# Reading a nanobody interface on a DUF6881 protein

The target is a DUF6881 domain-containing protein from Micrococcales, possibly a single domain of it: MISYLKVVWHHEFDDEPVFLFSEIEDGWEIRKVEKFRDGRSQYAGPEGSTGDTMLSETPMPSPAEIAEDPQFTLETIDTEDFDLEWRGAGGG

The starting binder is a nanobody (VHH): QVQLQESGGGLVQAGGSLRLSCAASGISISSYDVAWYRQTPGKQRERIAIIPIINMIGYVDSVKGRFTISRDDAKNTMYLQMNSLIPEDTAVYYCNLEKVTYTDEEDFWGRGTQVTVSS

The site combines target strand residues, including V7, W9, L20 and F72, a helix containing E65 to E68, and nearby loops, some of them acidic. The binder meets it with CDR2 and parts of CDR1, CDR3 and the framework. Numbering runs sequentially along each chain, without an antibody scheme.

Every structure and binding effect here is computed, not measured. Each trial mutates the parent, meaning the best design so far, and is compared with it.

## Beside the target's helix

Q: Binder I53, in CDR2, packs against target P61 and E65. Would I to S at position 53 make the binder better?

A: Probably not; predicted binding is far worse, and the parent stays. The variant has no reliable pose. Serine is small and polar, so it likely gives up useful hydrophobic contact.

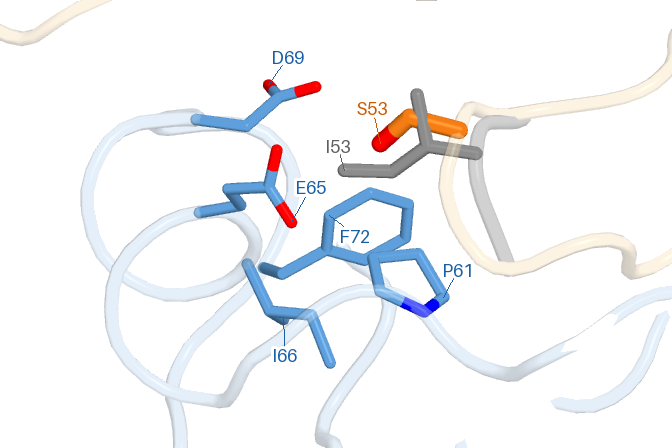
I to S at position 53 near target P61 and E65, with the old side chain gray, the new one orange and target residues blue. Dashes in these pictures mark polar contacts in a single prediction; some don't hold up in repeat predictions, and the text doesn't count them.

Q: Binder K99 and D107, in CDR3, make no lasting target contact. How would you characterise K to R at position 99 together with D to T at position 107?

A: Predicted binding improves, and this becomes the parent. R99 forms a salt bridge with target E68, while T107 makes no steady contact. Binder Y102 gains a backbone-to-backbone hydrogen bond with E68, and binder V100 stops packing on target P70. Adding arginine's reach and removing a negative charge could both suit this acidic surface, so neither mutation gets sole credit.

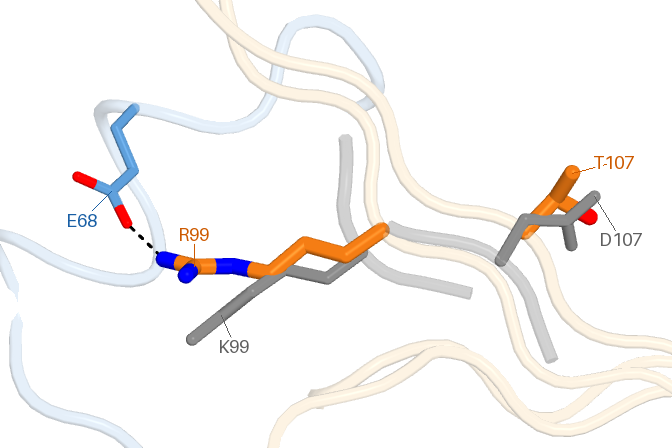
K to R at position 99 and D to T at position 107, with target E68.

Q: Binder I53 now packs on target P61. What's the binding verdict on I to L at position 53?

A: Unfavorable: much weaker predicted binding, so the parent stands. L53 only grazes P61. Binder M56 trades target P17 for F72, binder I50 leaves target W9, and binder N55 loses its hydrogen bond to target M54. Leucine is similarly hydrophobic but branches farther from the backbone, suggesting that shape matters.

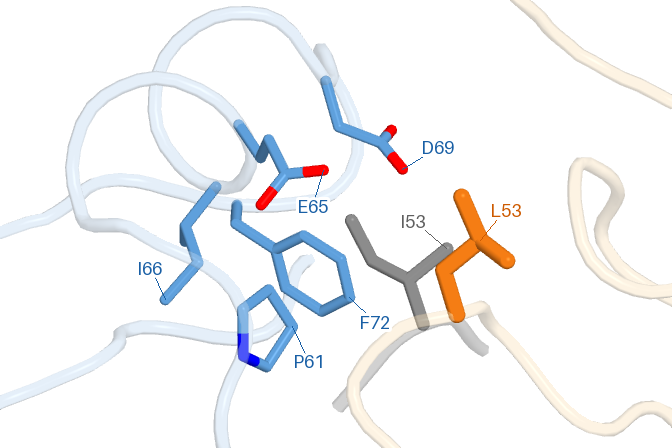
I to L at position 53, with target P61, E65 and I66.

## Along CDR2

Q: Binder I57 brushes target W9 and E16, and the backbone of binder Y59 hydrogen-bonds to E16. In what direction, if any, would I to A at position 57 plus Y to E at position 59 move binding?

A: Sharply downward in the prediction, and both are dropped. No dependable pose emerges. Glutamate may be repelled by target E16, and alanine removes bulk, but their effects cannot be separated.

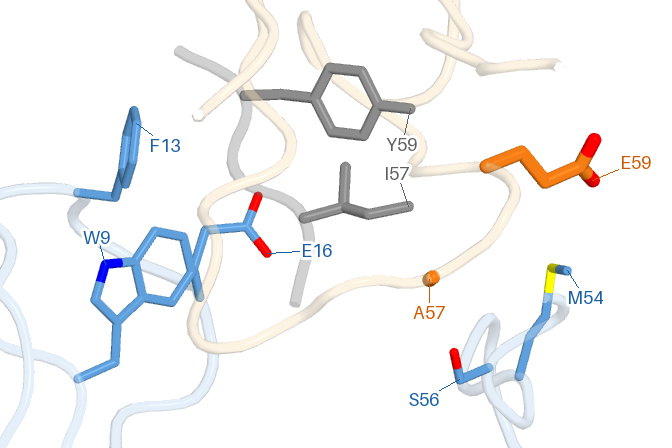
I to A at position 57 and Y to E at position 59, laid onto the parent's pose near target W9 and E16.

Q: Binder G58 lightly touches target W9, F13 and E16. Is G to L at position 58 worth pursuing?

A: No, it is predicted to bind far worse and is set aside. The complex has no trustworthy pose. Glycine may let the backbone approach closely where leucine has no room.

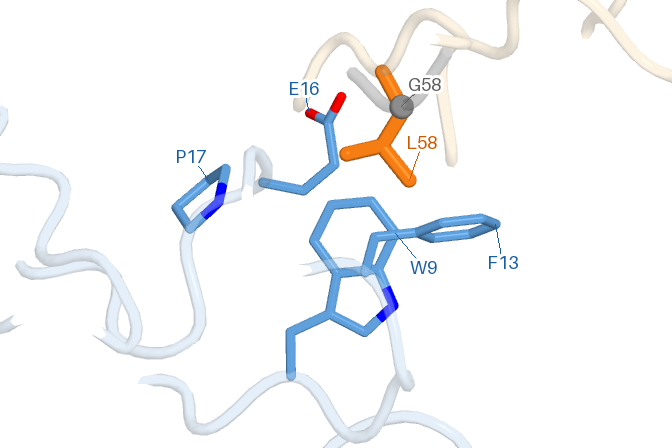
G to L at position 58, with target W9, F13 and E16.

Q: Binder I54 packs on target V7, P61, I66 and F72, and binder M56 on target W9, P17 and L20. Would I to P at position 54 with M to K at position 56 make the binder better?

A: Probably not; it looks far worse, with no settled pose, and the parent is kept. Proline restricts the backbone, and lysine brings charge to a hydrophobic patch. Either could be responsible.

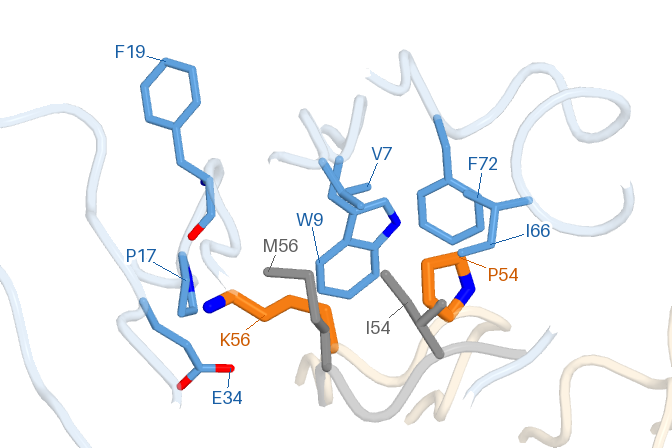
I to P at position 54 and M to K at position 56, laid onto the parent's pose near target V7, W9 and F72.

Q: With binder I54 against target V7, P61, I66 and F72, how would you characterise I to L at position 54?

A: Predicted binding is badly impaired, and the mutation is dropped. L54 keeps those partners, and binder M56 and V100 gain packing. However, binder N55 loses its hydrogen bonds to target K32 and M54, and binder I50 leaves target W9. In this parent, leucine seems to fit at its neighbours' expense.

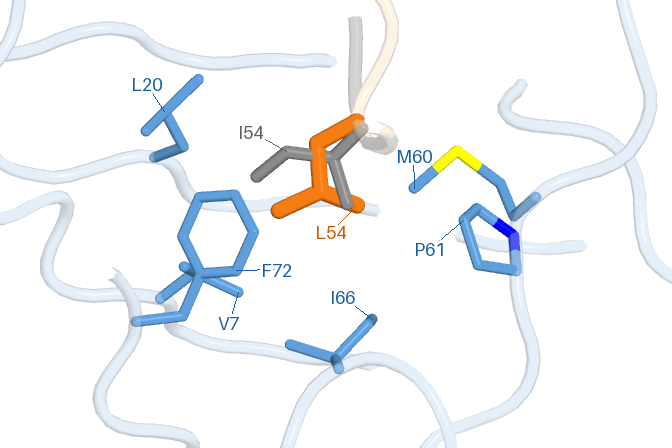
I to L at position 54, with target V7, P61, I66 and F72.

Q: Binder I53 rests on target P61, near the acidic helix. What's the verdict on I to K at position 53?

A: Unfavorable: far weaker predicted binding, leaving the parent in place. K53 only skims target E65 and D69, without a salt bridge. Despite some new packing elsewhere, binder I50, I54 and M56 lose target W9, V7 and P17, respectively. Opposite charge apparently cannot replace isoleucine's fit.

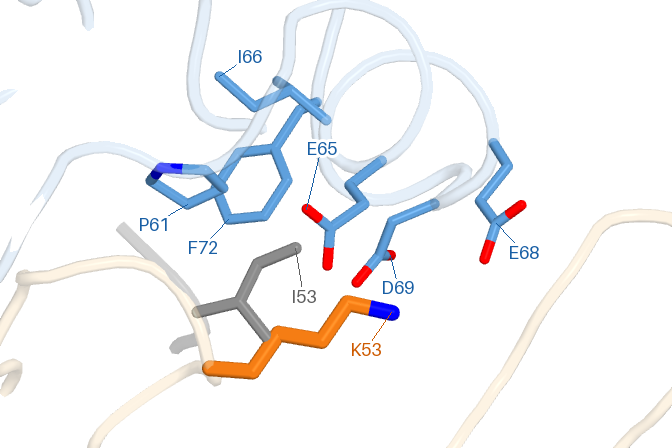
I to K at position 53, with target P61, E65 and D69.

Q: Binder N55 hydrogen-bonds through its backbone to target K32, bonds to target M54's backbone and packs on target S56. Which way would N to G at position 55 move binding?

A: Steeply downward, by prediction, so N55 stays. No reliable pose is found. Glycine removes the side chain and may leave the loop too flexible.

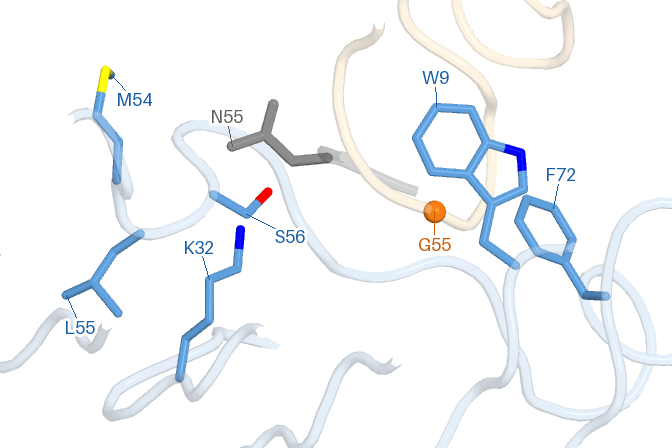
N to G at position 55, laid onto the parent's pose near target K32, M54 and S56.

## CDR3 and CDR2 at the target's loops

Q: Binder V100, in CDR3, makes only glancing contact with target E68, D69 and P70. Is the variant with V to P at position 100 worth pursuing?

A: No, its predicted binding is far worse, and it is discarded. It has no dependable pose. Such light contacts hardly explain this; proline may distort the loop carrying binder R99 and Y102.

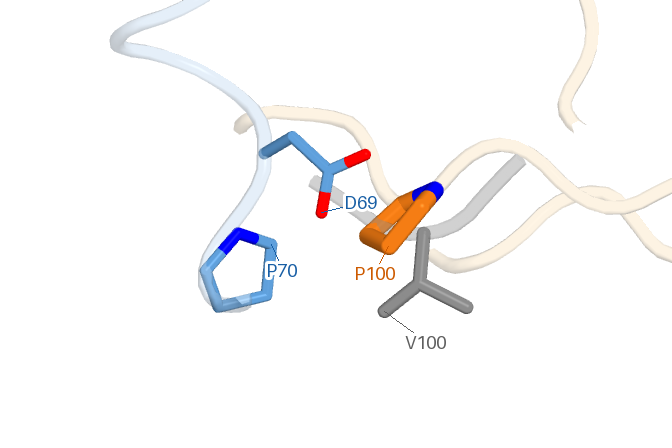
V to P at position 100, with target D69 and P70.

Q: Binder I57 just brushes target W9 and E16. Would I to R at position 57 make the binder better?

A: Probably, yes; predicted binding improves, and this is the new parent. R57 packs on target M54, and binder N55 gains a hydrogen bond to target L55's backbone. Arginine's long side chain likely reaches the loop better. Its charge may suit the acidic surroundings, although no salt bridge appears.

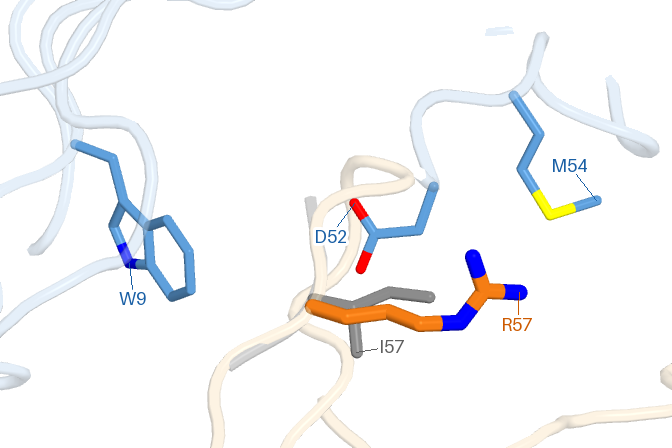
I to R at position 57, with target W9, D52 and M54.

Q: Binder N55 hydrogen-bonds to target K32, M54 and L55 and packs on S56, while binder M56 packs on target W9, P17, L20 and E34. How would you characterise N to L at position 55 with M to L at position 56?

A: Predicted binding is severely impaired, and neither is kept. The pose is unresolved. Losing asparagine's polar group or methionine's flexible reach could each explain it.

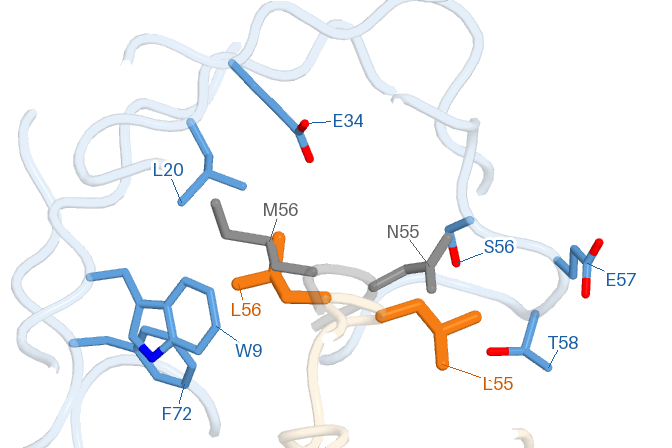
N to L at position 55 and M to L at position 56, with target W9, L20 and S56.

Q: Binder I53 now packs on target P61 and F72. What's the verdict on I to E at position 53?

A: Unfavorable: much weaker predicted binding, so the parent remains. E53 keeps P61 but loses F72. Binder I50 leaves target W9, and binder R99 loses its salt bridge with target E68. Glutamate probably fits less well, and nearby acids may repel it.

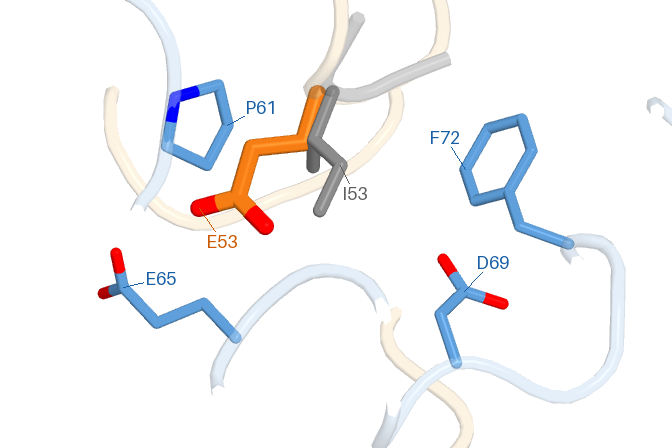
I to E at position 53, with target P61, E65, D69 and F72.

## The aromatic patch and its surroundings

Q: Binder P52, in CDR2, packs on target W9 and F72. In what direction, if any, would P to T at position 52 move binding?

A: Upward in the prediction, and the variant becomes the parent. T52 keeps both partners, and binder I54 adds packing on target M60. Removing proline's backbone constraint may let the loop settle more closely.

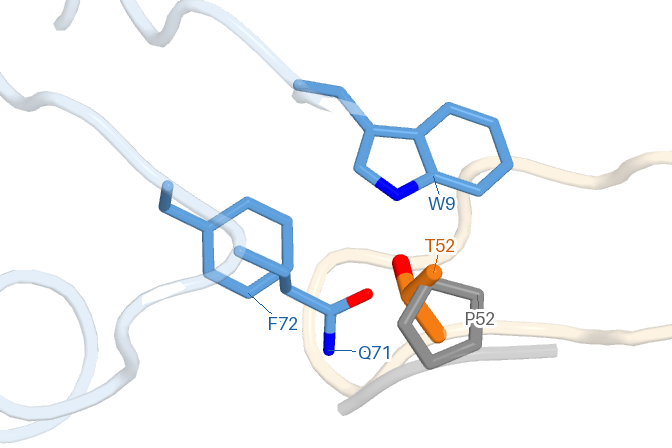
P to T at position 52, with target W9, Q71 and F72.

Q: Binder I54 packs on target V7, L20, M60, P61, I66 and F72. Binder Y102 packs on target E68 and P70, with a backbone bond to E68. Is I to L at position 54 plus Y to L at position 102 worth pursuing?

A: Not for binding; the prediction is about unchanged, and the parent stays. L54 loses target M60 but gains a backbone hydrogen bond to target K32. L102 retains only its packing on target E68, and binder R57 leaves target M54. Leucine at 54 was costly earlier, so the changed parent or the accompanying mutation may accommodate it.

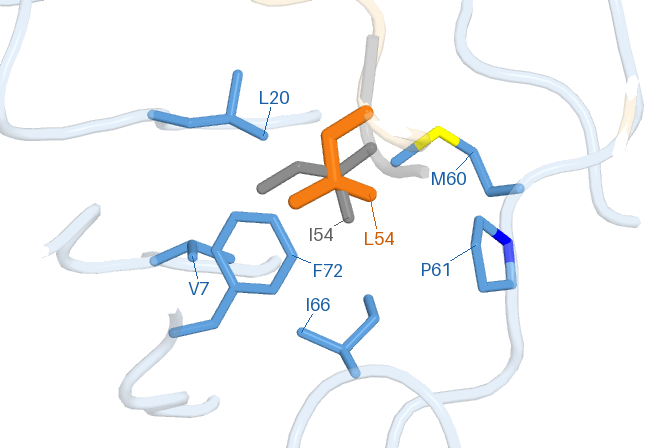
I to L at position 54, with target V7, L20, M60 and F72.

Q: Binder T52 packs on target W9 and F72, and binder I53 on target P61 and F72. Would T to D at position 52 with I to V at position 53 make the binder better?

A: Probably not; it looks far worse, and both are rejected. No credible pose results. Aspartate puts charge against aromatic rings, while valine shortens a sensitive side chain; either may contribute.

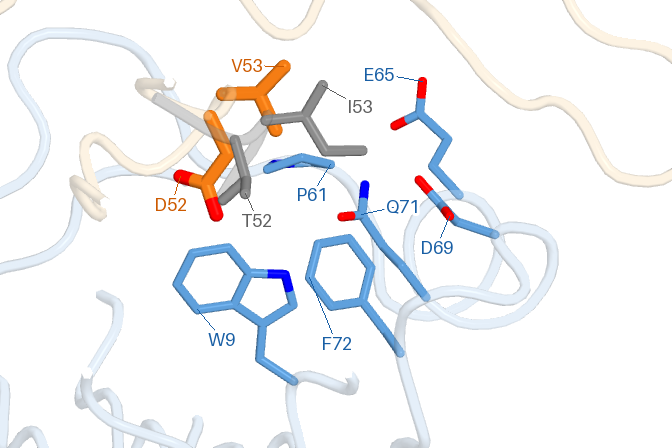
T to D at position 52 and I to V at position 53, laid onto the parent's pose near target W9, P61 and F72.

Q: With binder T52 against target W9 and F72, how would you characterise T to N at position 52?

A: Predicted binding is essentially unchanged, and T52 is retained. N52 packs on the same rings. The position seems to accept more than one small, neutral side chain.

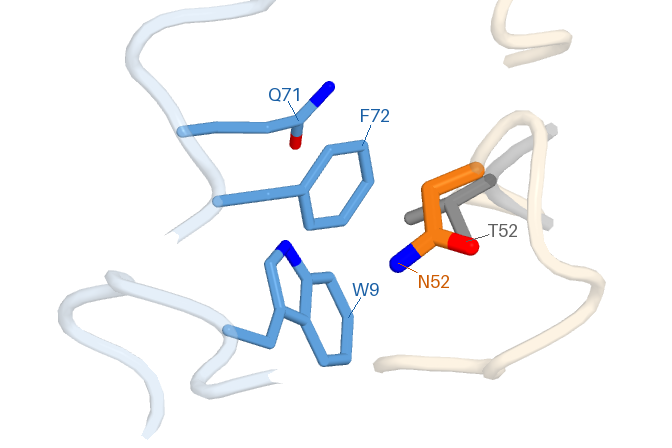
T to N at position 52, with target W9, Q71 and F72.

Q: Binder N55 hydrogen-bonds to target K32 and M54 and packs on target S56. What's the verdict on N to T at position 55?

A: Indifferent: no real predicted change, so the parent stands. T55 keeps the K32 backbone bond and S56 contact, and packs on M54 instead of bonding to it. Binder I54 also bonds to target K32, and binder M56 reaches target E34. These gains may offset the lost bond.

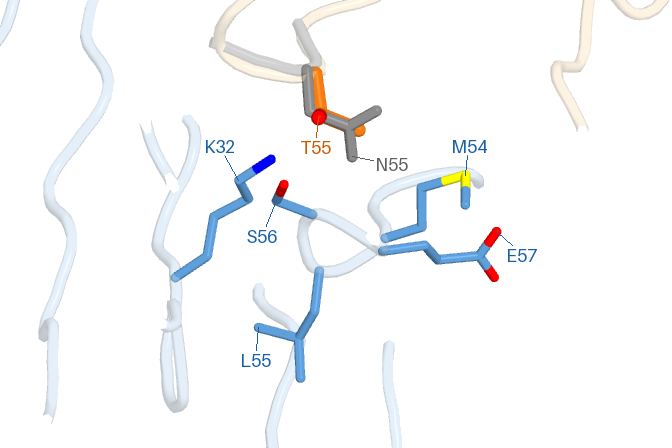
N to T at position 55, with target K32, M54 and S56.

Q: Binder D33, in CDR1, hydrogen-bonds to target Q71 and lies near the like-charged target D69. Binder Y59's backbone bonds to target E16. Which way would D to N at position 33 plus Y to D at position 59 move binding?

A: Far downward, as predicted, and neither is carried forward. Both hydrogen bonds survive and the charge conflict at 33 disappears, but D59 introduces one with target E16. Binder D61, K64 and R99 lose contacts with target D14, D15 and E65, respectively. Repulsion at 59 is plausible, though untested alone.

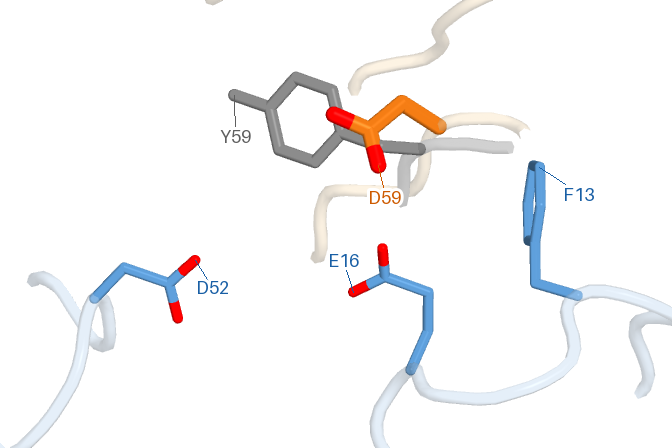
Y to D at position 59, with target F13, E16 and D52.

## The whole interface

The best design comes from trial 14: QVQLQESGGGLVQAGGSLRLSCAASGISISSYDVAWYRQTPGKQRERIAIITIINMRGYVDSVKGRFTISRDDAKNTMYLQMNSLIPEDTAVYYCNLERVTYTDEETFWGRGTQVTVSS

It carries P to T at position 52, I to R at position 57, K to R at position 99 and D to T at position 107. Its predicted binding is far better than the start's, and its modelled interface is confident.

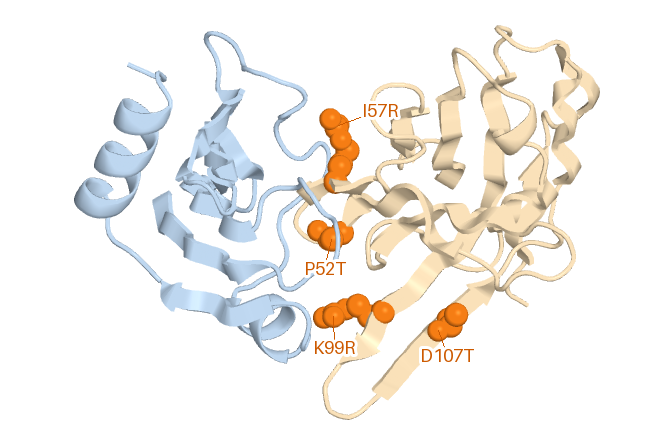
The final complex, with the target pale blue, the binder pale orange and side chains that differ from the start as orange spheres.

The predictions favor a closely fitted hydrophobic centre. Binder I53 covers target P61 and F72, and no tested replacement matches it. Binder I54 fills the patch around target V7, L20 and I66, with leucine tolerated in only one context. Binder I50 and M56 pack on target W9. Beside them, the predictions prefer small, neutral side chains: threonine or asparagine at binder positions 52 and 55, and glycine at 58.

At the edges, they favor arginine at binder position 57, against target M54. They also favor R99, which forms salt bridges with target E68 and D69, though it was tested only alongside T107. Binder Y102 contacts target E68 and P70, while Y59 and K64 engage target E16.

The predictions argue against charge at binder position 53, glycine at 55, bulk at 58 and proline at 100. Acids at 52 or 59, proline at 54 and replacements for M56 also look risky, although each appears only in paired mutations.